Engineer: The target is a helix-turn-helix type 11 domain-containing protein from Marinilactibacillus.

Target sequence: MSSKKDREQKLLLFLSKKQSYMTSEELSSQLEISRKTVYRIIKDINEAFPKGDLILSEKGRVKILY

Starting nanobody, numbered sequentially along the chain: QVQLVESGGGLVQPRGSLRLSCAASGFTSDTYGMSWYRQAPGKEREMVSTIIISINRINYSDSVKGRFTISRDNAKNTVYLHMNSLKPEDTAVYYCNAALRGGSPWGQGTQVTVSS

Here is the predicted structure of the unmutated complex.
């Protein structure tokens, strides 16, 4: 249940439900992982996309760009 | 491991239609999404449309909204781009891309030329 793939899907699902930014603290709490791990997951997801820009990060807040 | 083959490009008149296909092989459950990009001469490659598979989200660039439709055939591991109301500005090489853990392989591209 807590594999890296499962965490990535949960993160994407949480972000997809919001029409606006979420804080990294909210994601950390919802996924029951550290904020460091939240940012690592975001980086790994973005690296799969050609411009590295699926998930935008701004001052501790994140959202799906497209 | 994953290989992508685009097809369906060609020469078409303005306001015409084309359907591009991207056949994927070696496709795994680790795919985040599938995209169409395009590159005109002298320009950077730009996103046209993306399907984010894990959350069933489809996006289009503003320049193609209402004219292009992306779709996916899960049974055939094929992604399509249905292009309608084509304009000379749509002239480009169209590339399929798979967003995979650890990389984003590209296909070879298929040329679309819209001439007046």

Analyst: All structures and binding outcomes here are computed, and none has been checked by experiment.

Engineer: What does Asp30Tyr do in CDR1?

Analyst: It is predicted to be tolerated. The salt bridge to target Lys5 gives way to packing against the same lysine, so that charge pair seems dispensable. The starting design remains the parent sequence.

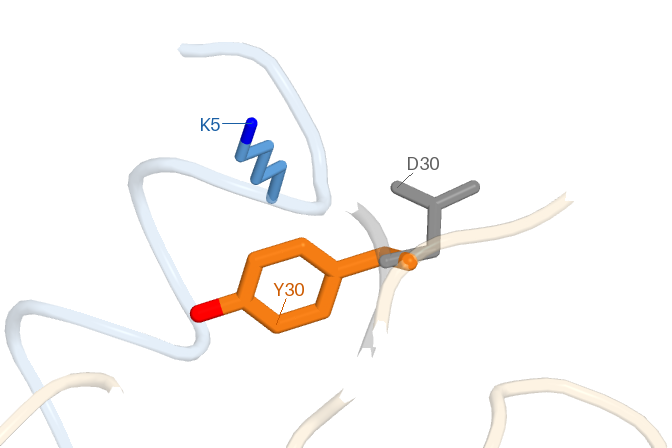
Asp30Tyr beside target Lys5, with the old side chain gray, the new one orange and target residues blue. Each close-up shows one of several predicted models, with close polar atoms joined by dashes; the text counts only contacts that most of the models share.

Engineer: And Ser54Leu + Arg101Ser?

Analyst: The pair is predicted to improve binding and becomes the parent sequence. In CDR2, Ser54 only grazes the target, whereas leucine packs against its Lys5 and Leu12 and hydrogen-bonds to Gln9 through the backbone. In CDR3, losing Arg101 costs a salt bridge to target Glu8 but removes a positive charge near Lys4. Either mutation could be responsible.

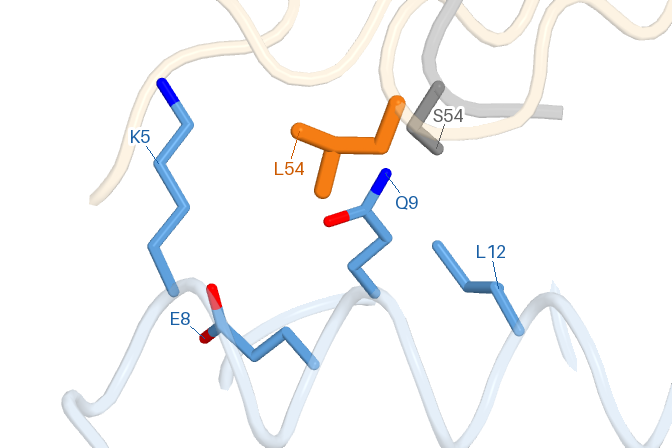
Ser54Leu with target Lys5, Glu8, Gln9 and Leu12.

Engineer: What about Leu54Val + Arg57Gln + Gly103Ser?

Analyst: This variant ranks about the same and is not kept. Valine still reaches target Leu12 but loses Lys5 and Gln9. Gln57, in CDR2, gives up arginine's packing on target Ile64 and its hydrogen bond to the Tyr66 backbone. New packing by binder Tyr32 and Ile55 may compensate.

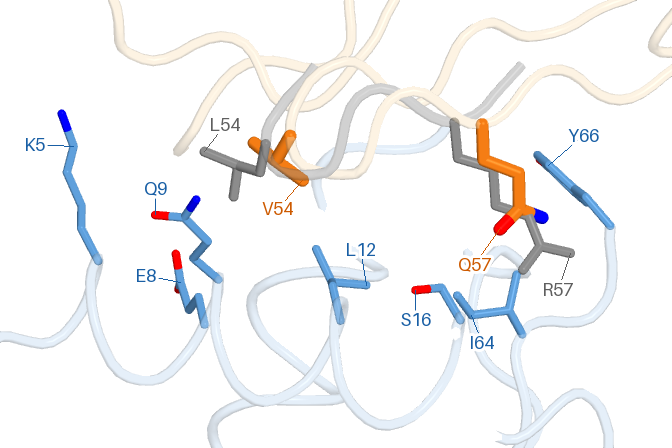
Leu54Val and Arg57Gln with target Leu12, Ile64 and Tyr66.

Engineer: How does Tyr32Leu + Ile55Tyr + Leu100Met fare?

Analyst: It is predicted to impair binding severely, with no reliable docking, and is dropped. In the parent sequence, CDR1's Tyr32 hydrogen-bonds to target Glu8 and rests against Ala48 and Phe49, while CDR2's Ile55 meets Leu12 and Leu13. Leucine cannot make that hydrogen bond, and tyrosine may be too bulky at 55, but the effects cannot be separated.

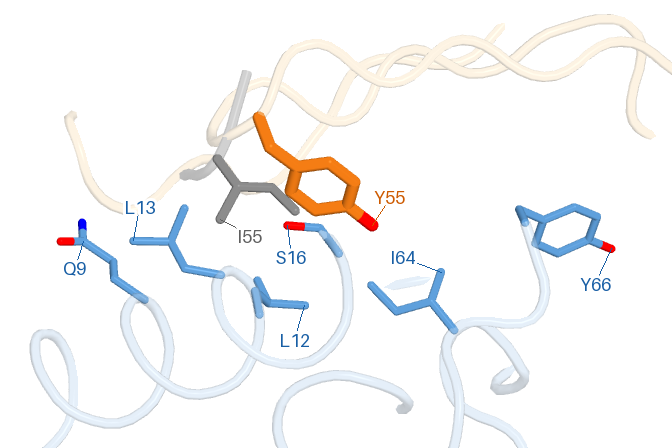
Ile55Tyr with target Leu12, Leu13 and Ser16.

Engineer: What does Arg57Gln do alone?

Analyst: The predicted effect is neutral, so the parent sequence stands. Arginine's contacts with target Ile64 and Tyr66 fade, and binder Asn59 loses its hydrogen bond to the Tyr66 backbone. These contacts apparently contribute little.

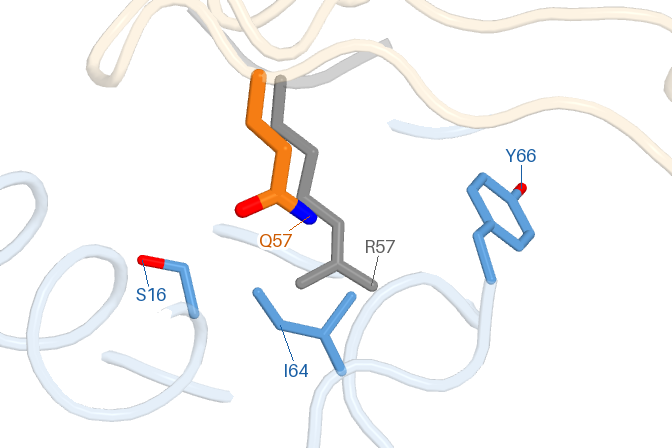
Arg57Gln with target Ser16, Ile64 and Tyr66.

Engineer: And Gly33Ala + Arg57Gln + Leu100Met?

Analyst: Together they are predicted to strengthen binding, and all are carried forward. Alanine's methyl group in CDR1 packs against target Phe49, which glycine hardly reaches. Met100 in CDR3 only skims target Ala48, as leucine does. With Arg57Gln neutral alone, hydrophobic filling by Ala33 is the likeliest explanation, though Met100 may contribute.

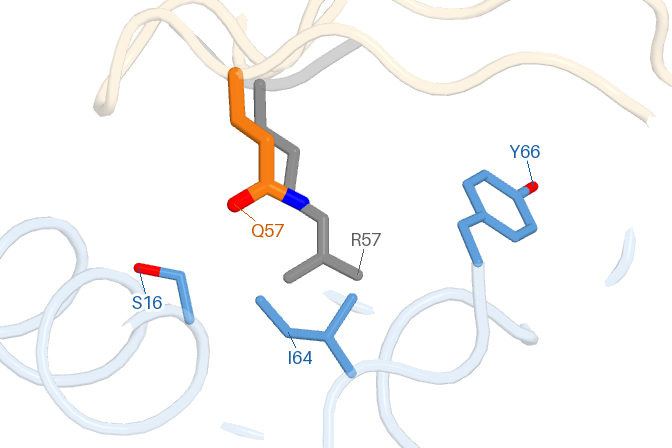
Arg57Gln beside target Ser16, Ile64 and Tyr66.

Engineer: What happens with Ser104Gly in CDR3?

Analyst: It is predicted to be advantageous and joins the parent sequence. Serine's packing on target Pro50 disappears, but binder Gly103 gains a backbone-to-backbone hydrogen bond with target Glu47. Glycine's flexibility probably lets the loop settle into that position.

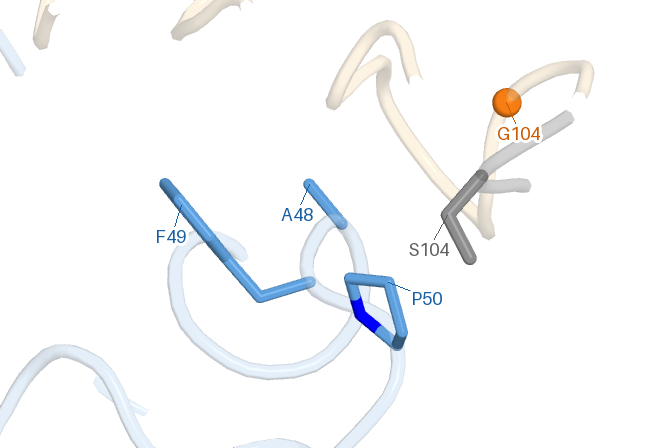
Ser104Gly with target Ala48, Phe49 and Pro50.

Engineer: How about Leu54Gln?

Analyst: Predicted binding is essentially unchanged, and leucine stays. Glutamine loses the packing on target Leu12 but keeps the backbone hydrogen bond to Gln9, suggesting that a hydrophobic side chain is optional here.

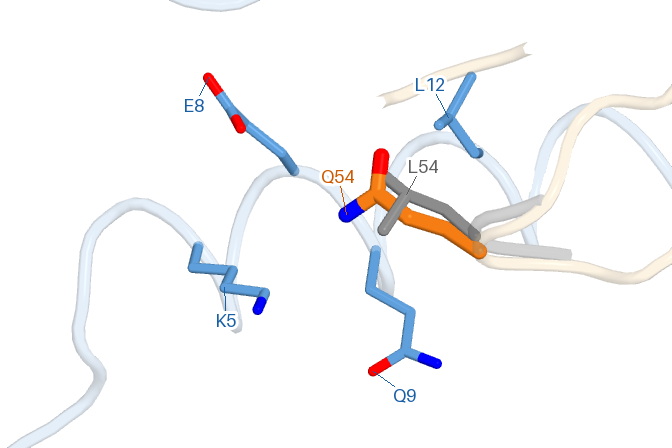
Leu54Gln with target Lys5, Glu8, Gln9 and Leu12.

Engineer: And Asn97Tyr, at the base of CDR3?

Analyst: It ranks level with the parent sequence and is not adopted. Tyrosine keeps asparagine's contact with target Pro50, adds packing on Ala48 and hydrogen-bonds to that residue's backbone. The contacts do not explain why this brings no gain.

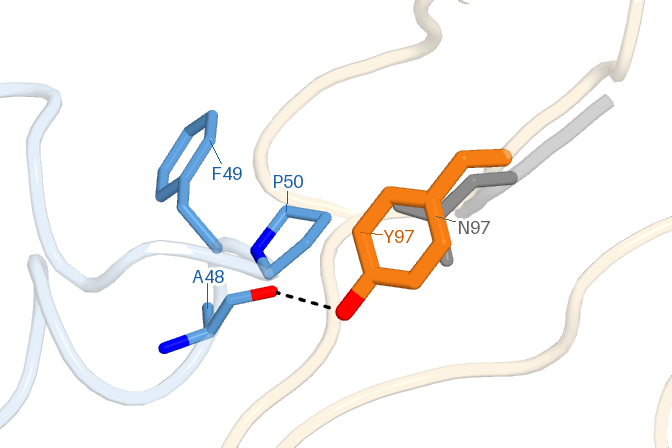
Asn97Tyr with target Ala48, Phe49 and Pro50.

Engineer: What comes of Tyr32Arg + Ile55Phe + Gly103Arg?

Analyst: The predicted effect is strongly negative, and the variant, lacking a credible bound structure, is discarded. It removes Tyr32's ring from target Ala48 and Phe49, puts more bulk beside Leu12 and Leu13, and replaces the glycine bonded to Glu47. Any of these could be at fault.

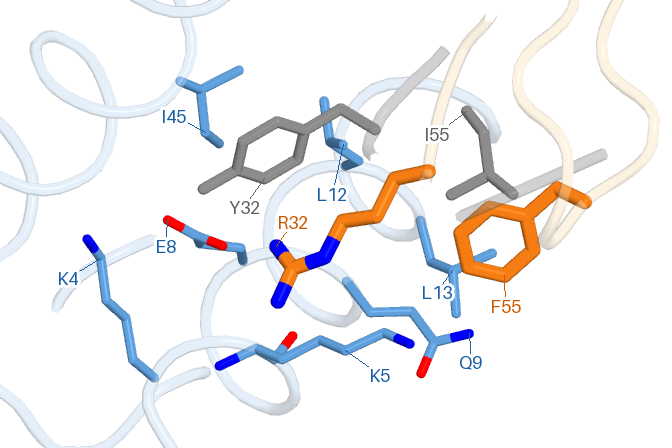
Tyr32Arg and Ile55Phe laid onto the parent sequence's pose, near target Glu8, Leu12 and Leu13.

Engineer: What about Ile52Val in CDR2?

Analyst: It is predicted to weaken binding, so isoleucine stays. Ile52 packs against the target's Leu54, which valine, one carbon smaller, scarcely reaches. Binder Asn59 also loses its hydrogen bond to the target Tyr66 backbone. This hydrophobic spot seems to need isoleucine's reach.

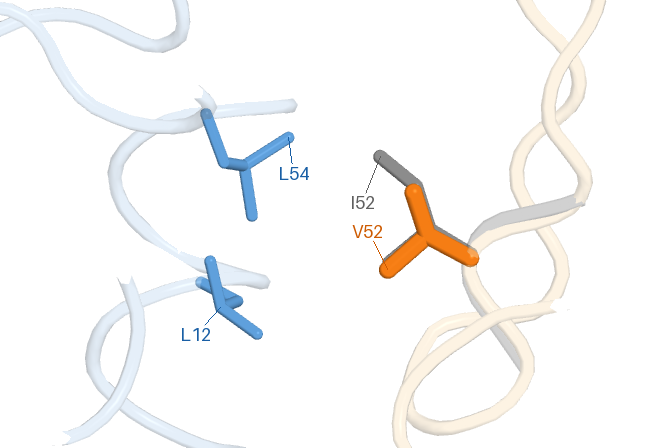
Ile52Val with the target's Leu12 and Leu54.

Engineer: And Ala99Trp in CDR3?

Analyst: It is predicted to be highly damaging and is rejected. Alanine sits against target Ala48 and Phe49, and with tryptophan no dependable complex emerges. There is probably no room for so large a ring.

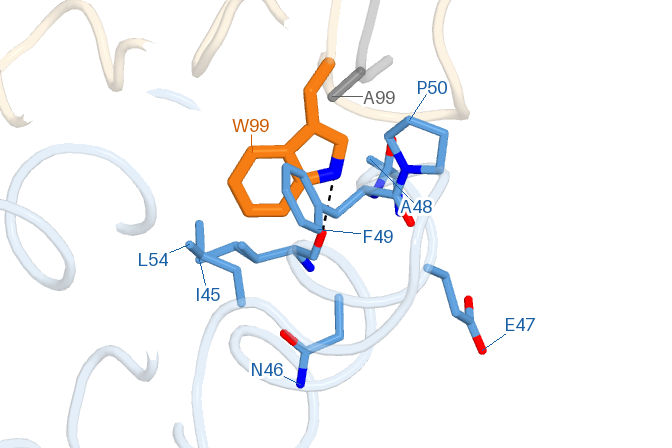
Ala99Trp with target Ala48, Phe49 and Pro50.

Engineer: How does the reversion Gln57Arg compare?

Analyst: It ranks about the same, and glutamine remains. Arginine regains its packing on target Ile64 and its hydrogen bond to the Tyr66 backbone, again with little apparent consequence.

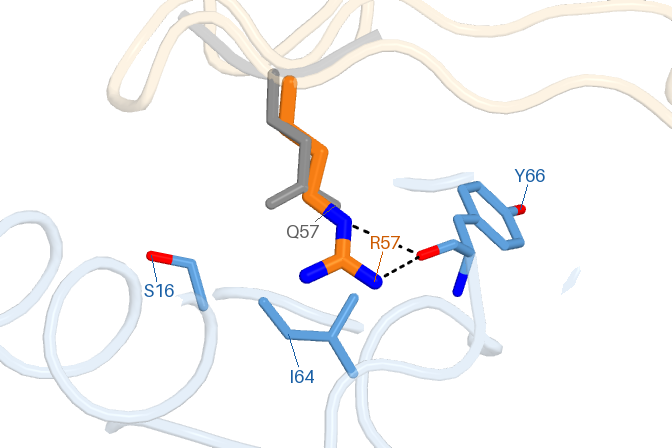
Gln57Arg with target Ser16, Ile64 and Tyr66.

Engineer: What of Leu54Val + Gly103Gln + Gly104Tyr?

Analyst: The variant ranks far worse and is set aside, with no trustworthy binding mode. Val54 appears in an earlier tolerated variant, so suspicion falls on the CDR3 mutations. Larger residues replacing those glycines may disrupt the backbone's approach to target Glu47.

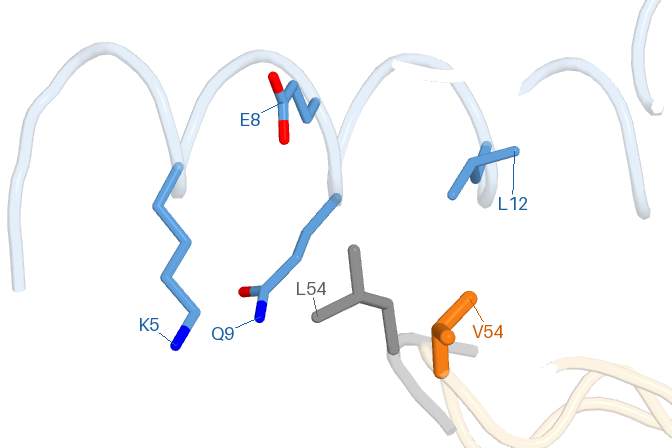
Leu54Val with target Lys5, Glu8, Gln9 and Leu12.

Engineer: And Tyr32Arg + Leu54Pro + Ser101Thr?

Analyst: These are predicted to impair binding greatly and are not retained. Arg32 forms a salt bridge with target Glu8 but loses tyrosine's packing on Ala48 and Phe49. Pro54 still contacts target Gln9 and Leu12, and Thr101, like serine, just brushes Ala48. Charge pairing may be a poor substitute for the aromatic ring, although proline could also strain CDR2.

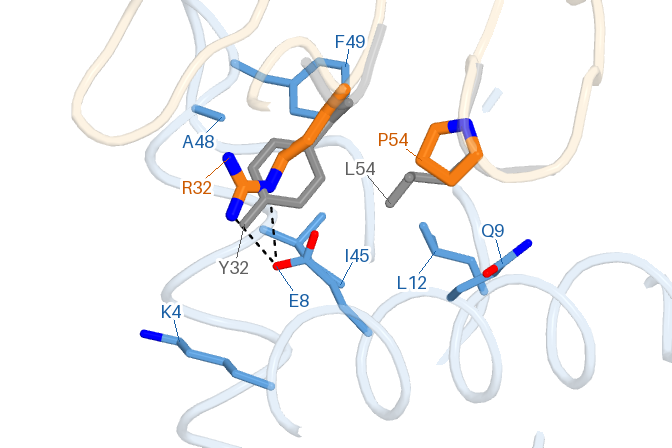
Tyr32Arg and Leu54Pro with target Glu8, Gln9, Leu12, Ala48 and Phe49.

Engineer: What does Ala99Tyr + Ser101Arg + Gly102Ser do?

Analyst: It is predicted to weaken binding sharply, leaving no convincing complex, and the parent sequence stands. Tyr99 probably crowds target Ala48 and Phe49, as tryptophan seems to. Restoring the charge at 101 or losing glycine's flexibility at 102 could add to the damage.

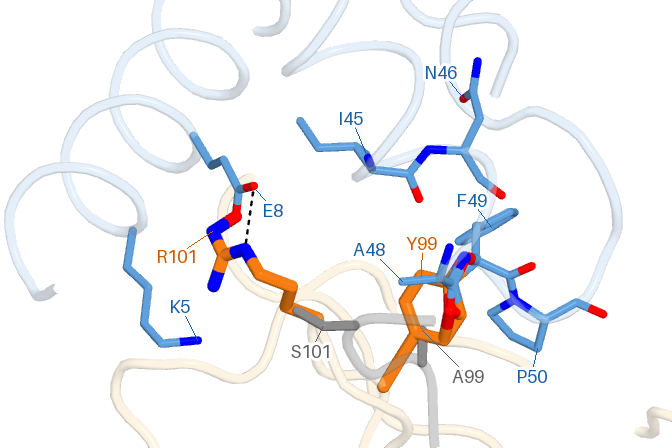
Ala99Tyr and Ser101Arg with target Lys5, Glu8, Ala48 and Phe49.

Engineer: Which design is best overall?

Analyst: The one carrying Gly33Ala + Ser54Leu + Arg57Gln + Leu100Met + Arg101Ser + Ser104Gly. It ranks far better than the start, and its interface is predicted with confidence.

Final sequence: QVQLVESGGGLVQPRGSLRLSCAASGFTSDTYAMSWYRQAPGKEREMVSTIIILINQINYSDSVKGRFTISRDNAKNTVYLHMNSLKPEDTAVYYCNAAMSGGGPWGQGTQVTVSS

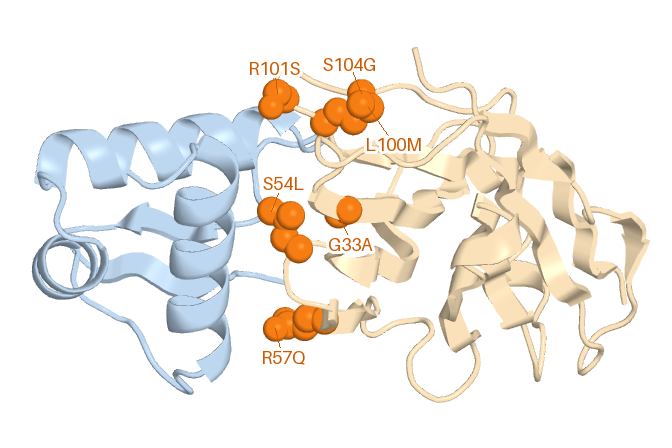
The final complex, with the target pale blue, the binder pale orange and side chains that differ from the start as orange spheres.

Engineer: So what does this target want from a binder?

Analyst: The predictions favor closely fitted hydrophobic packing. Around target Ala48 and Phe49, that means small alanines at binder positions 33 and 99, and Tyr32, which also hydrogen-bonds to target Glu8. Binder Ile52 suits the target's Leu54, and Ile55 covers its Leu12 and Leu13. Glycine at 104 appears to help the binder's Gly103 backbone reach target Glu47.

The nanobody framework contributes too, though no variant tests it: Tyr37 and Trp106 meet target Pro50, Arg45 makes a backbone hydrogen bond to Lys51, and Met47 joins CDR2's Thr50 and Asn59 against Tyr66. Binder positions 30, 54, 57 and 97 tolerate some variation.

The predictions disfavor shortening Ile52 or placing a large ring at 99. Replacing Tyr32, putting aromatics at 55 and adding bulky residues at 103 or 104 also look risky, though that evidence comes only from combined mutations.